# Nanobody mutations against an IF5A C-terminal domain protein

The target is translation elongation factor IF5A C-terminal domain-containing protein, from Tylenchina.

Target sequence: MDVPVVKRKEYQLLSINDDSYVSLMDLDTCETKDDLKLPEGQLGDEIKQAFEKDESSISLAVVAACGEEAILGWKTMTK

Starting nanobody, numbered sequentially along the chain: EVQLQASGGGLVQPGGSLRLSCAASGITSHIYATSWYRQAPGKQREVVATIYSHGATRYQDSVEGRFTISRDMAKNTVYLQMNSLKPEDTAVYFCNARRYKYGPQDYWGQGTQVTVSS

Here is the predicted structure of the unmutated complex.
Amino acid sequence: MDVPVVKRKEYQLLSINDDSYVSLMDLDTCETKDDLKLPEGQLGDEIKQAFEKDESSISLAVVAACGEEAILGWKTMTK
Amino acid sequence: EVQLQASGGGLVQPGGSLRLSCAASGITSHIYATSWYRQAPGKQREVVATIYSHGATRYQDSVEGRFTISRDMAKNTVYLQMNSLKPEDTAVYFCNARRYKYGPQDYWGQGTQVTVSS
């Protein structure tokens, strides 16, 4: 039984758009990415609240597997 | 609103050095990239160096190895150390800060003149 390849990358959250899509910056390549939606439920609510709270920058953990990508976590970034 | 103040330009001989400063004030949160651009007379403005909020740097090929972009987080200031200057580096240098909301939002400082001449 083959184990699927799982890739995890950190992105800086740049903006949350009205249609719930997010704009991210890849922390390795510095390229922007606009094709993911904020997760539904508590995780998405926490991300929105953290991003809007103040001057804190946050990063999102994005996991890719089997041709799908998902935002699975967040944390504050050092200034 | 972000305000940028560029300084440090001047006249220098070939092979000399200058350090440019770009001080940011106002609401500086969520700036993800700060860049130095330059524009020589009759030419298009071009990016010279960029520093990103997480510390990564990128350089135009013609200046890599000679110029170093850095920042002082406590002073909200980005520097461009320019070594081994050549006459072709003569230009007005501008600092730029970028935020991203439905696309990049650019803020520009006033230019500072760098002249490399014997």

All structures and effects here are computed by modelling, not measured.

Design 1. Ser53→Tyr + Arg58→Lys is predicted to bind better and becomes the incumbent. In CDR2, Ser53 hydrogen-bonds to target Gln12, whereas the larger tyrosine lies against Gln12, Ser57 and Met77. Arg58 only grazes the target, while lysine rests on its Cys30 and hydrogen-bonds to its Thr29 backbone. Binder His30 and Lys101 also gain backbone hydrogen bonds, though Tyr100 and Tyr102 lose contacts. Either mutation could account for the gain.

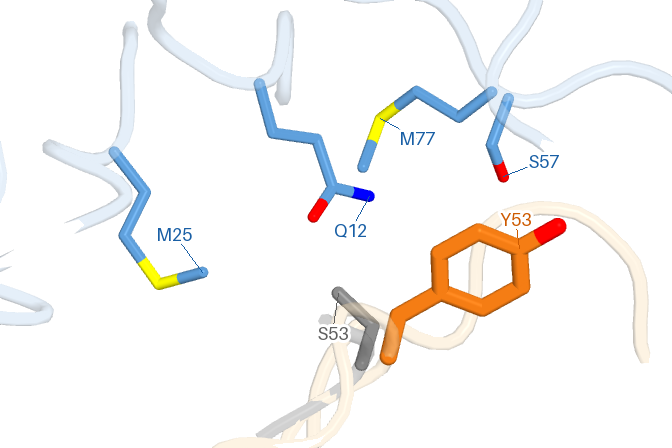
Ser53→Tyr near target Gln12, Ser57 and Met77, with the old side chain gray, the new one orange and target residues blue. These views use one predicted model apiece and draw its polar contacts as dashes; the text goes by what most predictions agree on, which may be fewer bonds.

Design 2. Ser29→Tyr + His30→Ile ranks far lower than the incumbent. These CDR1 residues normally hydrogen-bond to the backbone of target Asp54 and Phe51, respectively. Isoleucine has no polar side-chain group, and tyrosine may be too bulky, but the model finds no reliable pose in which to check.

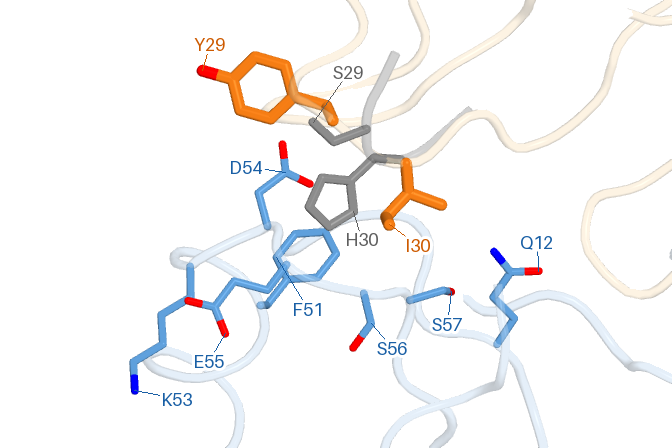
Ser29→Tyr + His30→Ile near target Phe51, Asp54 and Glu55.

Design 3. Ser29→Arg + Tyr32→Arg is predicted to diminish binding greatly. The incumbent's Tyr32 sits on target Leu14 and Met25, and its Ser29 lies against target Asp54. The mutant's placement is uncertain, though a positive charge may suit the leucine and methionine poorly.

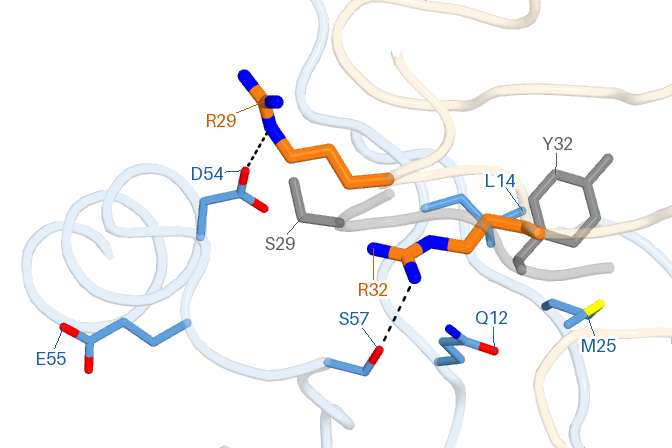
Ser29→Arg + Tyr32→Arg near target Leu14, Met25 and Asp54.

Design 4. For Tyr53→Ile + Lys101→Glu, the predicted effect is strongly negative. Lys101, in CDR3, lies on target Phe51 and forms a salt bridge with target Asp54, which glutamate would be expected to repel. Isoleucine also lacks the reach of Tyr53. No dependable pose emerges, so both explanations are inferences.

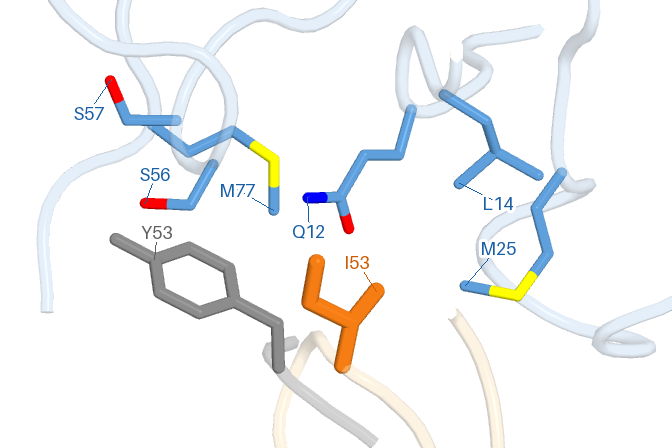
Tyr53→Ile near target Gln12, Ser57 and Met77.

Design 5. His54→Thr + Lys58→Asn is predicted to bind much worse. His54 and Lys58 hydrogen-bond to the backbone of a target loop, at Leu27 and Thr29 respectively. The replacements are polar but may be too short to reach it; the model cannot place this binder with confidence.

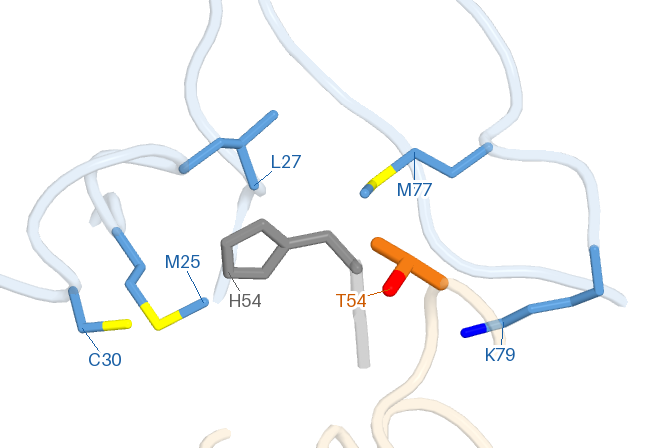
His54→Thr near target Met25, Leu27 and Cys30.

Design 6. Tyr52→Val + Tyr53→Leu ranks far lower. In the incumbent, Tyr52 covers target Met25 and Cys30, and aromatic rings often pack well against such sulfur-containing side chains. Exchanging both CDR2 rings for smaller aliphatic groups plausibly removes too much contact surface, although the resulting pose is unresolved.

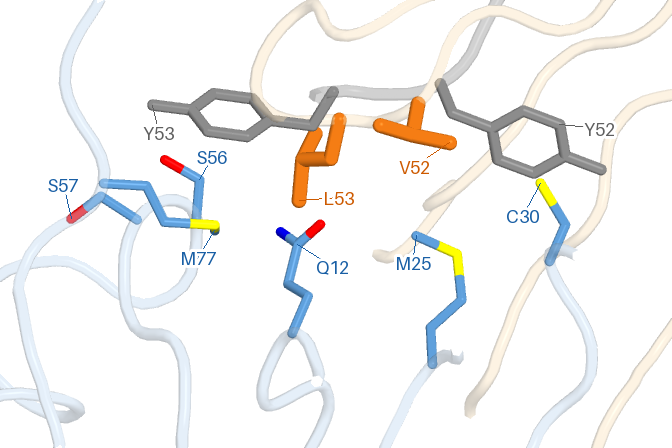
Tyr52→Val + Tyr53→Leu near target Gln12, Met25, Cys30 and Met77.

Design 7. His30→Gln + Tyr53→Leu is predicted to bind worse. Leucine still touches target Gln12 but no longer reaches Ser57 or Met77. Glutamine makes no lasting contact, giving up the packing of His30 on target Phe51 and Asp54 and its backbone hydrogen bond. Either loss could matter.

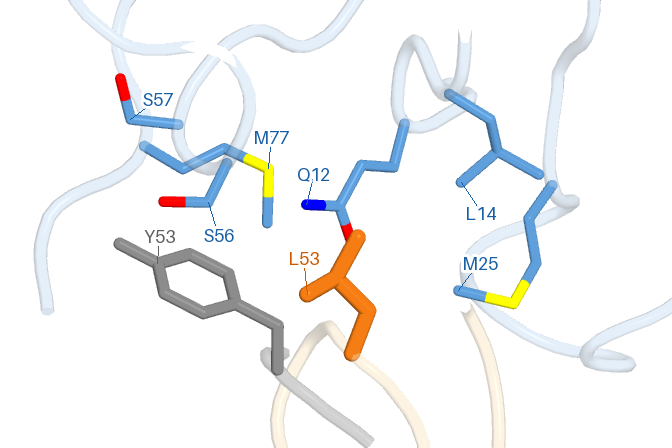
Tyr53→Leu near target Gln12, Ser57 and Met77.

Design 8. The predicted effect of Ser29→Glu + Tyr32→Trp is negative. Tryptophan keeps the tyrosine's contacts with target Leu14 and Met25. Glutamate loses the serine's hydrogen bond to the target Asp54 backbone and only brushes Glu55, perhaps because this loop is already acidic. Binder His30 also loses its hydrogen bond to the target Phe51 backbone.

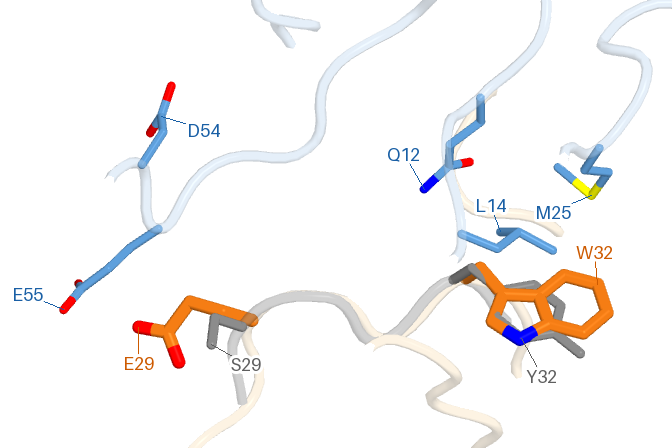
Ser29→Glu + Tyr32→Trp near target Leu14, Met25, Asp54 and Glu55.

Design 9. Tyr53→Leu + Tyr100→Gln ranks lower. Tyr100, in CDR3, rests on target Leu14 and Ser23, and glutamine would offer the leucine less nonpolar surface. With the ring at binder position 53 also gone and no trustworthy pose, the cause remains open.

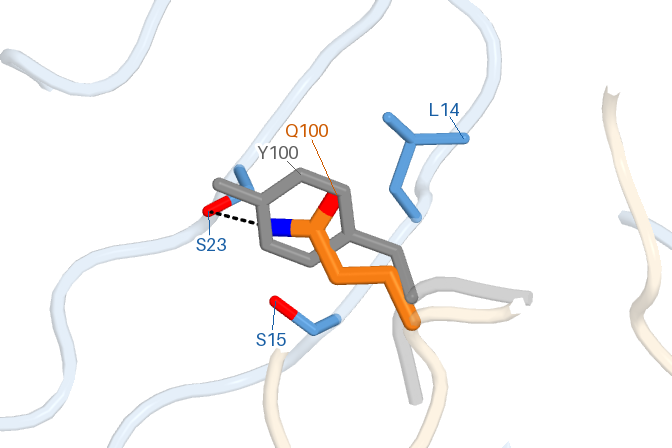
Tyr100→Gln near target Leu14, Ser15 and Ser23.

Design 10. Tyr53→Asn + Tyr102→Phe is predicted to diminish binding sharply. Tyr102 hardly meets target Ser15 and loses only a hydroxyl. The likelier cause is therefore the small, polar asparagine replacing a ring that spans target Gln12, Ser57 and Met77, though the modelled complex is too uncertain to confirm this.

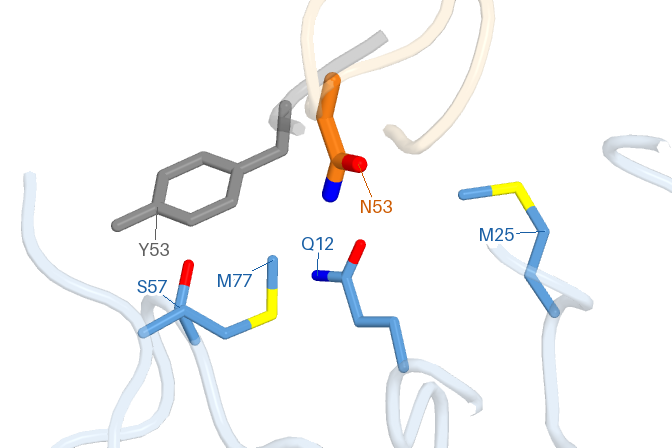
Tyr53→Asn near target Gln12, Ser57 and Met77.

Design 11. Tyr53→Val + Tyr100→Val is predicted to bind worse. The binder shifts, and Val53 lands on target Met25 instead of Gln12, Ser57 and Met77. Binder Tyr32 loses Met25, and framework Met73 leaves target Lys79. Val100 preserves the contacts with target Leu14 and Ser23, which suggests that position 53 is the more disruptive change.

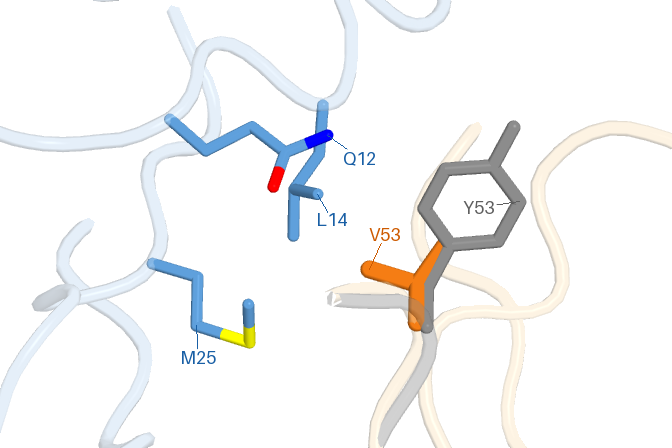
Tyr53→Val near target Gln12, Leu14 and Met25, with the old binder overlaid on the new pose.

Design 12. Tyr32→Asp + Arg98→Lys is predicted to boost binding greatly and becomes the incumbent, retaining Tyr53 and Lys58. Aspartate gives up target Met25 but stays against Leu14 and hydrogen-bonds to Gln12, whose amide suits a carboxylate. The hydrogen bond to the target Phe51 backbone passes from binder His30 to Lys101. Tyr53 now also reaches target Lys79 and hydrogen-bonds to the Ser57 backbone. Neither residue at CDR3 position 98 makes steady contact, so Asp32 is the more visible explanation, but an indirect contribution from Lys98 cannot be excluded.

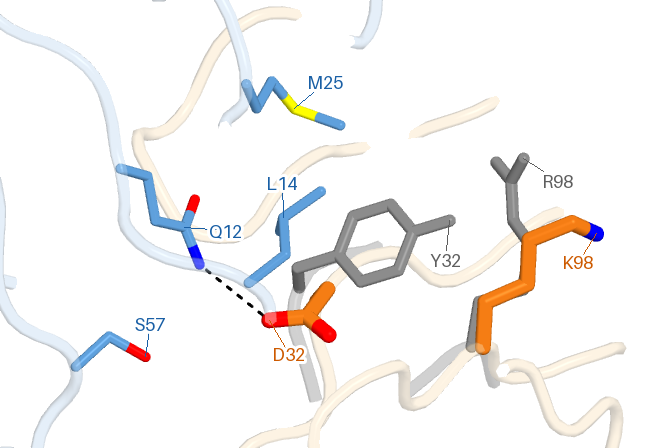
Tyr32→Asp + Arg98→Lys, shown with target Gln12, Leu14 and Met25.

Design 13. Tyr52→Phe + Tyr53→Ser ranks far below the new incumbent. Phenylalanine maintains the packing on target Met25 and Cys30, but serine only skims Gln12 and Met25, abandoning Ser57, Met77 and Lys79. Binder Asp32 loses its hydrogen bond to Gln12, and Lys101 its backbone pairing with target Leu14. The ring at position 53 may thus help seat the other loops.

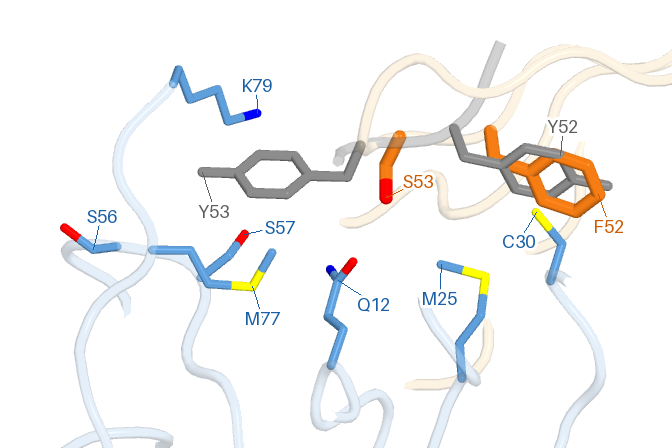
Tyr52→Phe + Tyr53→Ser near target Gln12, Met25, Cys30 and Met77.

Design 14. Ser29→Gly + Tyr100→Arg has a large negative predicted effect. Ser29 only grazes target Glu55 in this incumbent, and glycine makes no stable contact. Arginine keeps the tyrosine's contact with target Leu14, adding Phe51 and a salt bridge to Asp54, while the binder shifts. The contacts do not explain the drop, although arginine may compete with binder Lys101 for this patch.

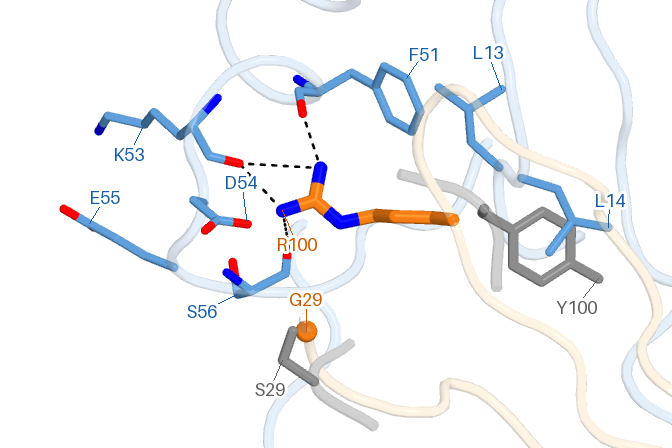
Ser29→Gly + Tyr100→Arg near target Leu14, Phe51 and Asp54, with the old binder overlaid on the new pose.

Design 15. Tyr52→Leu + His54→Phe is predicted to bind far worse. Leucine keeps target Met25 and Cys30 and adds Leu27. Phenylalanine cannot make the histidine's hydrogen bond to the Leu27 backbone, and instead occupies the Gln12, Ser57, Met77 and Lys79 patch used by binder Tyr53. Binder Tyr53 and Asp32 both lose their Gln12 contacts, suggesting that the new ring displaces them.

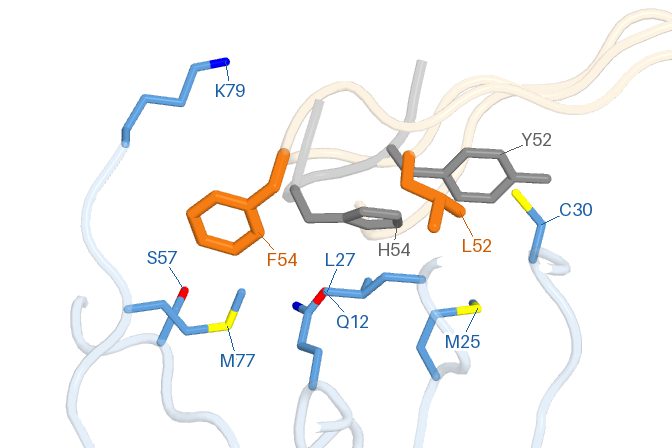
Tyr52→Leu + His54→Phe near target Gln12, Met25, Leu27 and Met77.

Design 16. Tyr52→Gly + Tyr53→Pro ranks much lower. Glycine scarcely contacts target Met25 and Cys30, and proline reaches only Gln12 and Met25. Binder Asp32 and His54 lose their hydrogen bonds to the target. As in design 15, a salt bridge appears between binder Lys58 and target Glu31, but it apparently cannot offset the losses.

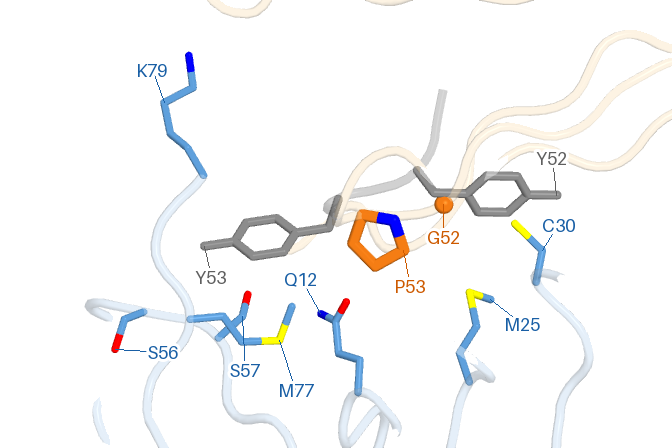
Tyr52→Gly + Tyr53→Pro near target Gln12, Met25, Cys30 and Met77.

Design 17. Asp32→Lys + Tyr53→Arg is predicted to diminish binding severely. Lysine removes the carboxylate that accepts a hydrogen bond from target Gln12, and arginine would put a positive charge near target Lys79 in place of the ring. Both are plausible causes, but no credible pose is available to examine.

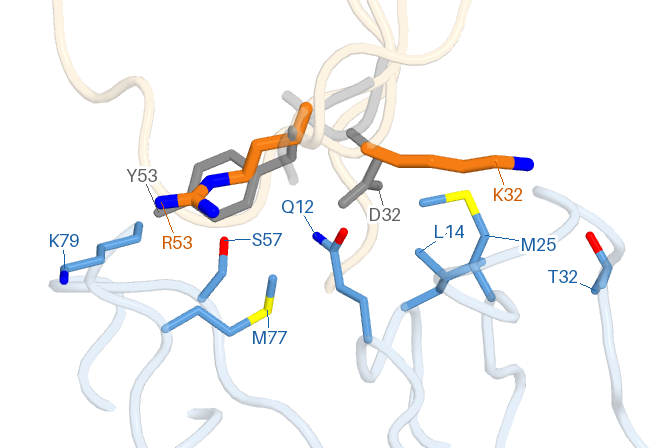
Asp32→Lys + Tyr53→Arg near target Gln12, Leu14, Met77 and Lys79.

The best overall is design 12, which carries Tyr32→Asp + Ser53→Tyr + Arg58→Lys + Arg98→Lys. It ranks far higher than the starting nanobody and has a confidently modelled interface.

Final sequence: EVQLQASGGGLVQPGGSLRLSCAASGITSHIDATSWYRQAPGKQREVVATIYYHGATKYQDSVEGRFTISRDMAKNTVYLQMNSLKPEDTAVYFCNAKRYKYGPQDYWGQGTQVTVSS

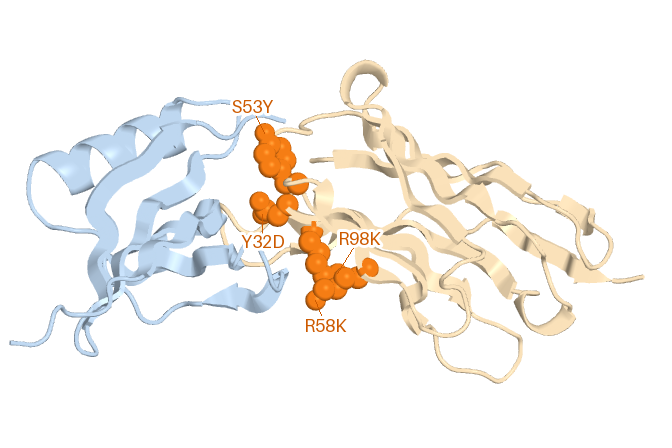
The whole final complex, with the target pale blue, the binder pale orange and side chains that differ from the start as orange spheres.

The predictions favor a binder centered on CDR2. Tyrosine at position 53 spans target Gln12, Ser57, Met77 and Lys79, and every design that replaces it ranks lower. Position 52 appears to need a sizeable hydrophobic group over target Met25 and Cys30, while His54 and Lys58 supply hydrogen bonds to the target's Leu27 and Thr29 backbone.

Around this core, the predictions favor a short hydrogen-bond acceptor at position 32, aspartate, facing target Gln12. Binder His30 and Lys101 pack against target Phe51 and hydrogen-bond to nearby backbone, Tyr100 covers target Leu14, and framework Met73 rests on target Lys79.

Because all mutations come in pairs, individual preferences are inferred. With that limit, the predictions argue against shrinking the side chains at binder positions 52 and 53, a positive charge at 32, phenylalanine at 54, and acidic residues at 29 or 101 near the target's Asp54 and Glu55.